# Mutating a minibinder against an SCP2 domain

The target is an SCP2 sterol-binding domain-containing protein from Actinomycetota. Its binding site is mostly helical, with nearby loops, and mixes hydrophobic side chains with polar and charged ones.

Target sequence: MTTGTSERRRSPAAAFFDDLAGRGCEPLLKNVSGTIRFDLDDGGRVEHWSVSIDEGDVAVSHSRARADAVIRLAKSTFEGMIGGRVNAMAATLRGELVAEGDLSLMTMFQRVFPGPAGT

Starting minibinder, 94 residues: SSSEEELEALLLRLYYAGKSGPDKVQKVIEKAKKILKKLYEEFPGKPAHPLFLRFMFSLLDKLEKAVKKGDKEEVRQLLRDLPDMIRAFIEAQR

Here is the predicted structure of the unmutated complex.
Amino acid sequence: MTTGTSERRRSPAAAFFDDLAGRGCEPLLKNVSGTIRFDLDDGGRVEHWSVSIDEGDVAVSHSRARADAVIRLAKSTFEGMIGGRVNAMAATLRGELVAEGDLSLMTMFQRVFPGPAGT
Amino acid sequence: SSSEEELEALLLRLYYAGKSGPDKVQKVIEKAKKILKKLYEEFPGKPAHPLFLRFMFSLLDKLEKAVKKGDKEEVRQLLRDLPDMIRAFIEAQR
């Protein structure tokens, strides 16, 4: 293990949202419109990631404003979802996360899981 | 349970409907609704069932609308979402 530098990496969750925002238009969400907010609990600190979708055009912010759907879960669980290790819908049905509002928005958004590794 | 077996068989029906065309997709939508109604009647009060049913009926409604619009790509996506939801439900029951 040799690093040579002290560069920091963003968390997998932050990298996911930054990548999603950088796409602009997400084809898997082209018929999807609405706002979904993820409240990620990281050891008692809650990160807010608001995803606004307008027929596939995605914008991401840290807004705490009302959203059409709000998903609350441990950050580690979310990172398992984007890594392909956790089935998002099964976790929801087992009560491992709290989903409020437009549940169809959540099921359509989950199309972008897993991450780019193709698992 | 017999409703869970019908859900598993529905996976095959969804797969073949996706390869067949809009008339077959509509028939599978109606079959799915009947199975889900039976599931509701068999297991009232279980925590996972009401949420699963809400997800499924919402997805089926969107699928039916996509079929009527002739939106082939949205139909394809929803025919992947529905089996994923069924598998998630079966997994959550273990």

The binder's third and fourth helices cover a patch that includes target Met89, Leu93 and Leu103, and also reach target Asn31 and Arg111. All structures and effects on binding described here are computed, not measured in a laboratory. Each round mutates the best design so far and is compared with it.

## Round 1: p.Lys62Val and p.Asp71Asn

The predicted verdict on p.Lys62Val with p.Asp71Asn is beneficial, and both are kept. In helix 3, Lys62 lay against target Ser104 and Met108, whereas valine only grazes Ser104. Loop residue 71 loses its charge but still hydrogen-bonds to target Asn31. Elsewhere, binder Leu59 and Gln77 gain contacts while Phe55 and Glu74 lose some. Neither mutation can be credited alone.

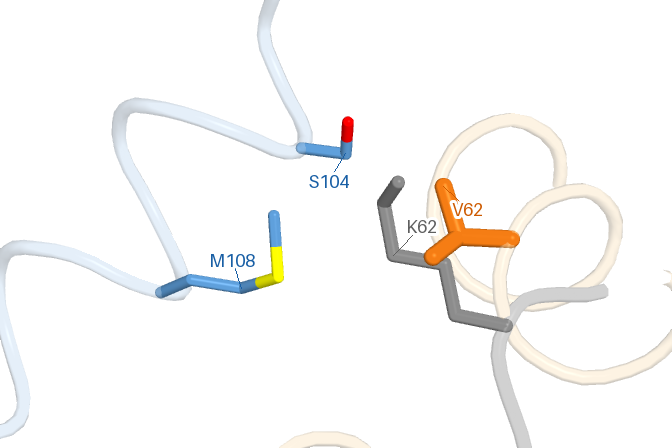
Close-up of p.Lys62Val by target Ser104 and Met108, with the old side chain gray, the new one orange and target residues blue. These views use one predicted model apiece and draw its polar contacts as dashes; the discussion ignores those that don't recur across predictions.

## Round 2: p.Gly21Pro and p.Lys24Asp

After p.Gly21Pro and p.Lys24Asp, the binder is predicted to bind tighter, so both carry forward. Neither loop position touches the target steadily, before or after, and binder Phe52 and Gln77 even lose contacts. Proline may stiffen the loop, but the interface does not explain the gain.

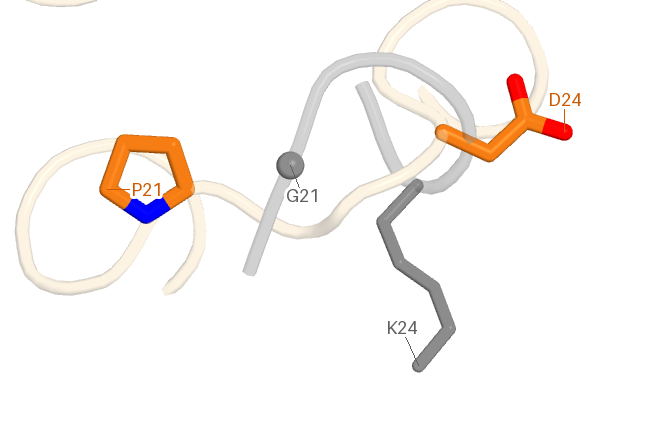
Close-up of p.Gly21Pro and p.Lys24Asp, the old binder overlaid on the new pose, with no target residue near enough to draw.

## Round 3: p.Met85Ile

If you make p.Met85Ile, predicted binding goes up, and this becomes the best design so far. In helix 4, methionine rested on target Met89; isoleucine keeps that contact and adds target Thr107. The branched, less flexible side chain probably fills this hydrophobic spot more snugly.

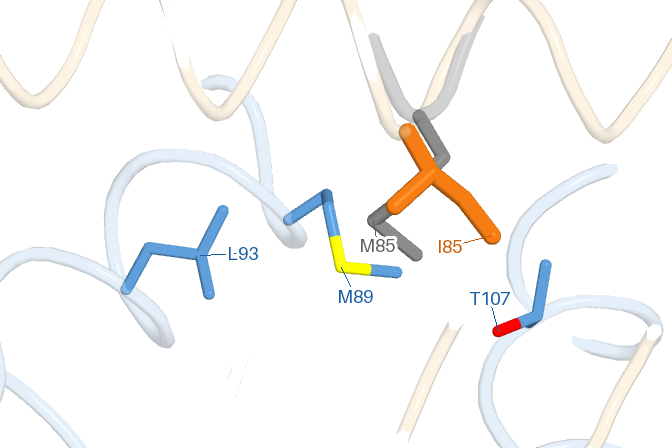
Close-up of p.Met85Ile with target Met89, Leu93 and Thr107.

## Round 4: p.Arg54Gln

Predicted binding after p.Arg54Gln is about the same, so arginine stays. In helix 3, Arg54 lies against target Leu103, which the shorter glutamine only brushes. Apparently neither close packing nor positive charge matters much here.

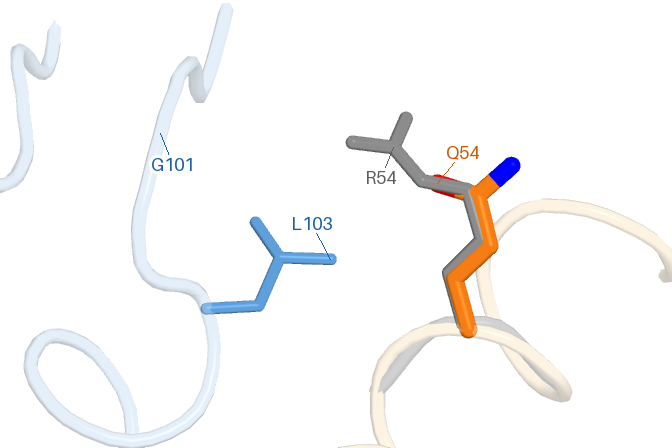
Close-up of p.Arg54Gln with target Gly101 and Leu103.

## Round 5: p.Leu59Ala and p.Ala88Thr

The variant with p.Leu59Ala and p.Ala88Thr is predicted to bind far worse and is dropped. Leu59 in helix 3 covered target Ser104 and Thr107, while alanine scarcely reaches Ser104. In helix 4, Thr88 adds target Leu93 to alanine's contacts with Met89 and Ala90. Lost packing at 59, crowding at 88, or both could be responsible.

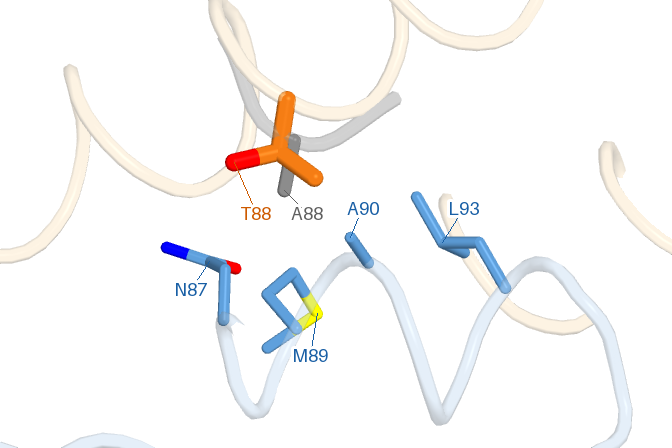
Close-up of p.Ala88Thr with target Asn87, Met89, Ala90 and Leu93.

## Round 6: p.Val62Ile

The computed verdict on p.Val62Ile is detrimental, so valine remains. Both side chains only skim target Ser104 and Met108, but binder Ser58 loses its hydrogen bond to the Ser104 backbone. The extra bulk may nudge helix 3 out of position.

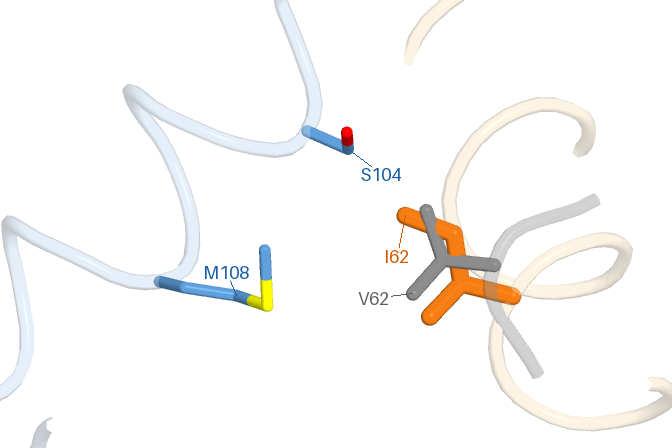
Close-up of p.Val62Ile with target Ser104 and Met108.

## Round 7: p.Glu74Gln and p.Ala88Thr

After p.Glu74Gln and p.Ala88Thr, the binder is expected to bind far more loosely, and neither is kept. Gln74 in helix 4 still contacts target Asn31 and adds a hydrogen bond to its backbone. Thr88 retains target Met89 and Ala90, but binder Leu51 loses target Leu93. Threonine, shared with round 5, is a suspect, though it is not tested alone.

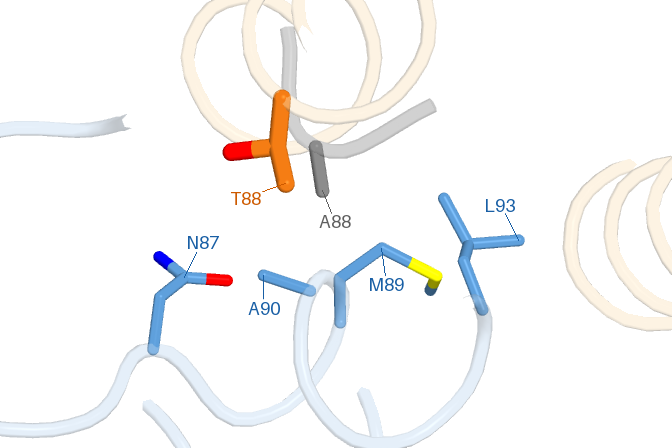
Close-up of p.Ala88Thr beside target Asn87, Met89, Ala90 and Leu93.

## Round 8: p.Glu73Leu

If you make p.Glu73Leu, modelled binding falls sharply, so it is discarded. Glu73 in helix 4 grazed target Lys30; leucine grazes target Leu28 instead, and binder Gln77 loses its hydrogen bond to target Asn31. A hydrophobic side chain may unsettle this polar edge.

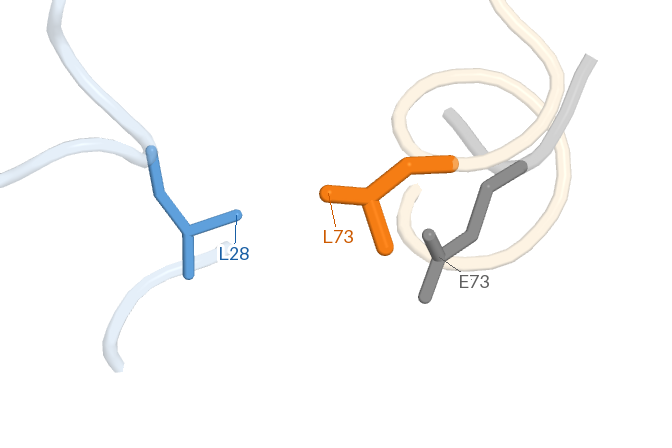
Close-up of p.Glu73Leu with target Leu28, the old binder overlaid on the new pose.

## Round 9: p.Ser58Tyr

Predicted binding after p.Ser58Tyr is much weaker, and serine stays. Ser58 in helix 3 hydrogen-bonds to the backbone of target Ser104. The tyrosine variant cannot be placed reliably, so its contacts are unknown, but a large ring plausibly has no room so near the target's backbone.

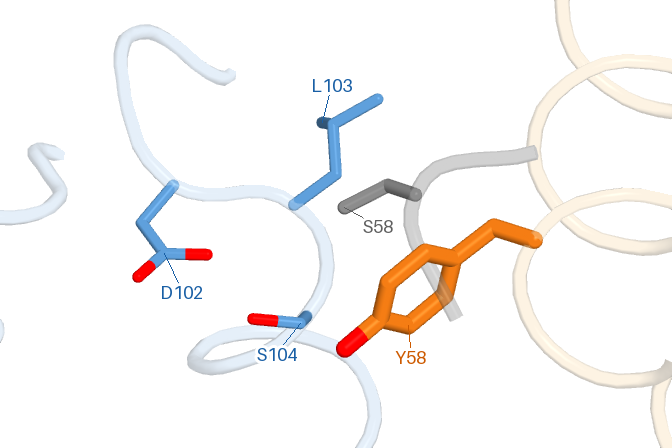
Close-up of p.Ser58Tyr with target Asp102, Leu103 and Ser104.

## Round 10: p.Leu78Tyr and p.Ala88Val

The variant with p.Leu78Tyr and p.Ala88Val binds far worse in the prediction and is set aside. Leu78 in helix 4 met target Met108; tyrosine also reaches Thr107 and Arg111. Val88 trades target Met89 for Leu93. The binder shifts, separating its Leu51, Leu59 and Asn71 from target Leu93, Ser104 and Asn31, respectively. Either larger side chain could be displacing it.

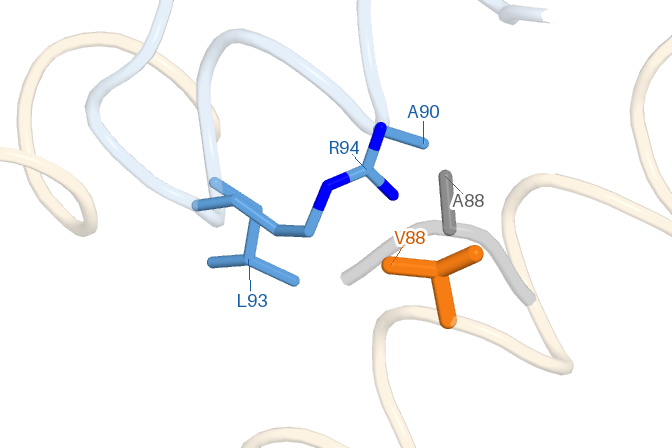
Close-up of p.Ala88Val with target Ala90, Leu93 and Arg94, the old binder overlaid on the new pose.

## Round 11: p.Phe89Lys

The predicted verdict on p.Phe89Lys is strongly detrimental, so phenylalanine is retained. Its ring in helix 4 rests on target Leu93, whereas the lysine variant has no trustworthy modelled position. A charge is probably a poor substitute on this hydrophobic patch.

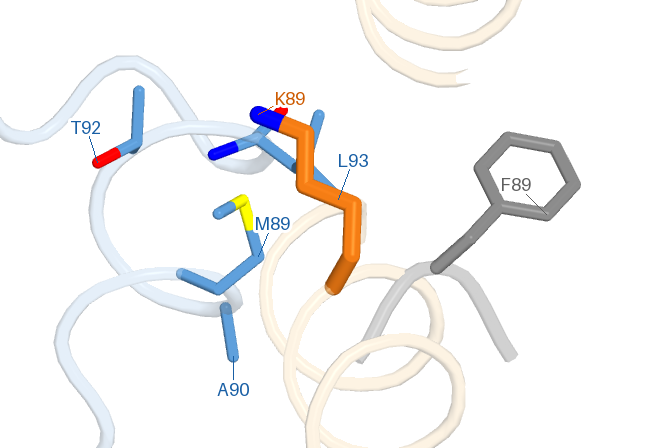
Close-up of p.Phe89Lys with target Met89, Ala90, Thr92 and Leu93, the variant overlaid on the earlier pose.

## Round 12: p.Gln77Leu

After p.Gln77Leu, the binder is predicted to hold far more loosely, and glutamine stays. Gln77 in helix 4 hydrogen-bonds to target Asn31 and lies against Arg111. Leucine touches target Leu28 and Arg111 but cannot make that bond. The binder shifts and its Asn71 also releases Asn31, suggesting that glutamine helps anchor this end.

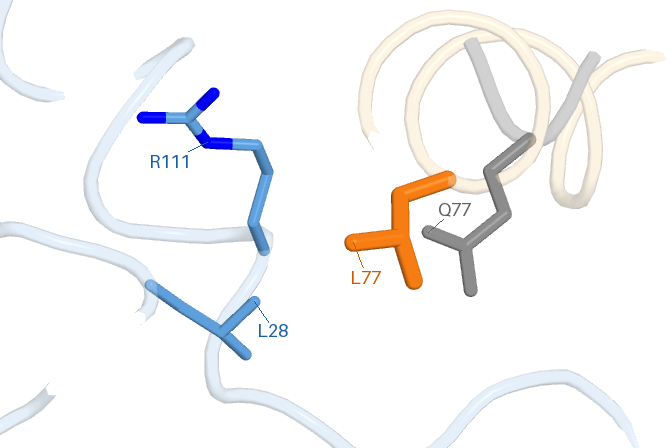
Close-up of p.Gln77Leu with target Leu28 and Arg111, the old binder overlaid on the new pose.

## Round 13: p.Leu59Gln

If you make p.Leu59Gln, predicted binding stays roughly put, so leucine remains. Glutamine preserves the packing against target Thr107 and hydrogen-bonds to Ser104, which leucine simply covered. The new bonding may only repay the cost of stripping water from polar groups.

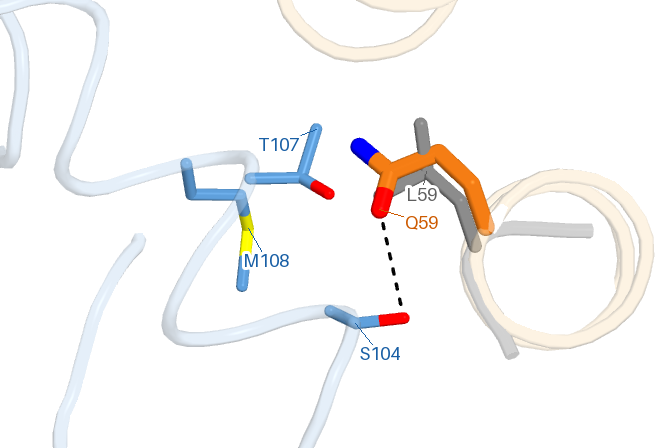
Close-up of p.Leu59Gln with target Ser104, Thr107 and Met108.

## Round 14: p.Asn71Tyr

Computed binding after p.Asn71Tyr is far weaker, and the mutation is dropped. Asparagine hydrogen-bonded to target Asn31, but tyrosine finds no steady partner, and binder Gln77 loses its bond to Asn31 too. This loop position seems to need a short polar side chain.

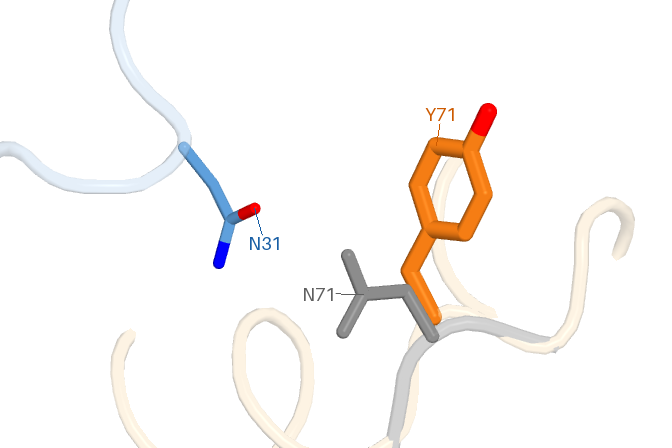
Close-up of p.Asn71Tyr with target Asn31.

## Round 15: p.Asp81Trp and p.Ala88Pro

The variant with p.Asp81Trp and p.Ala88Pro is expected to bind far worse and is not kept. Tryptophan spreads over target Thr107, Gln110 and Arg111, sacrificing aspartate's salt bridge to Arg111. Pro88 only brushes target Asn87 and Ala90, losing alanine's close fit, and may kink helix 4. Either could explain the decline.

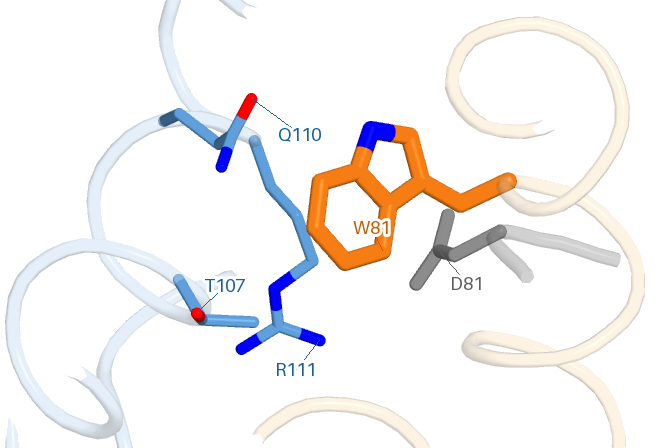
Close-up of p.Asp81Trp with target Thr107, Gln110 and Arg111, the old binder overlaid on the new pose.

## Round 16: p.Glu73Ser

The predicted verdict on p.Glu73Ser is inconsequential, so glutamate stays. Serine swaps a glancing contact with target Lys30 for a hydrogen bond to Asn31. Taken with the leucine result, this suggests that polarity matters more than charge at 73.

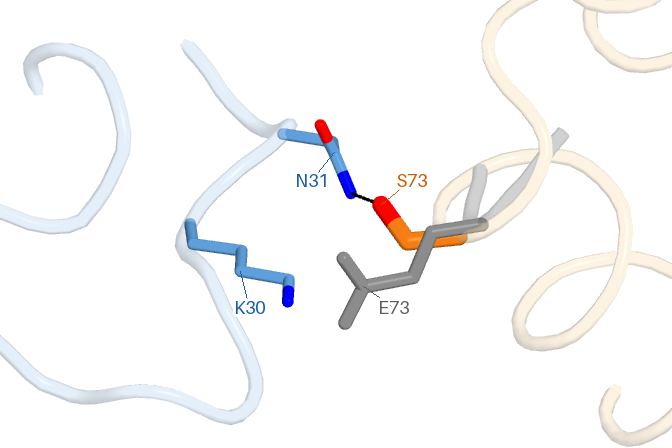
Close-up of p.Glu73Ser with target Lys30 and Asn31.

## What this target wants from a binder

The best design overall comes from round 3 and is predicted to bind far better than the start, with a confidently modelled interface. It carries p.Gly21Pro, p.Lys24Asp, p.Lys62Val, p.Asp71Asn and p.Met85Ile.

Final sequence: SSSEEELEALLLRLYYAGKSPPDDVQKVIEKAKKILKKLYEEFPGKPAHPLFLRFMFSLLDVLEKAVKKGNKEEVRQLLRDLPDIIRAFIEAQR

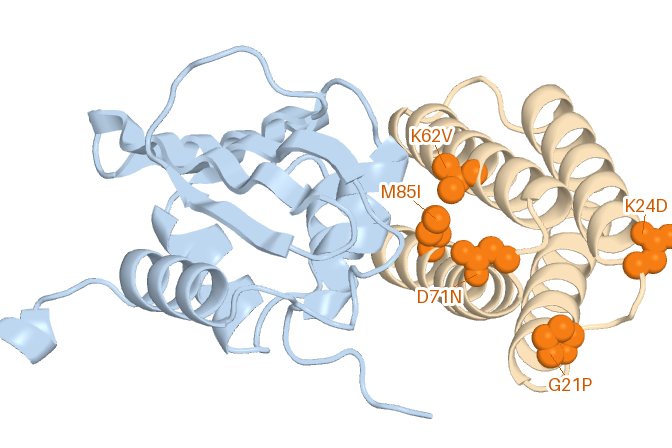
The whole final complex, with the target pale blue, the binder pale orange and side chains that differ from the start as orange spheres.

The predictions favor hydrophobic cover for target Met89, Leu93 and Thr107, notably from binder Ile85 and Phe89. Binder Leu51, Phe55 and Leu78 add packing, though their separate contributions are untested. Near target Ser104, they favor a small hydrogen-bonding Ser58, valine over isoleucine at 62, and either leucine or glutamine at 59.

Around target Asn31, they favor polar partners: binder Asn71 and Gln77, with glutamate or serine at 73. Binder Asp81, paired with target Arg111, and the small Ala88 also look worth keeping, though both were only changed alongside another mutation.

The predictions argue against charge at binder position 89, bulk at 58, and hydrophobic or aromatic replacements at 71, 73 and 77. New contacts are no guarantee of better predicted binding, especially when they come at the cost of existing ones.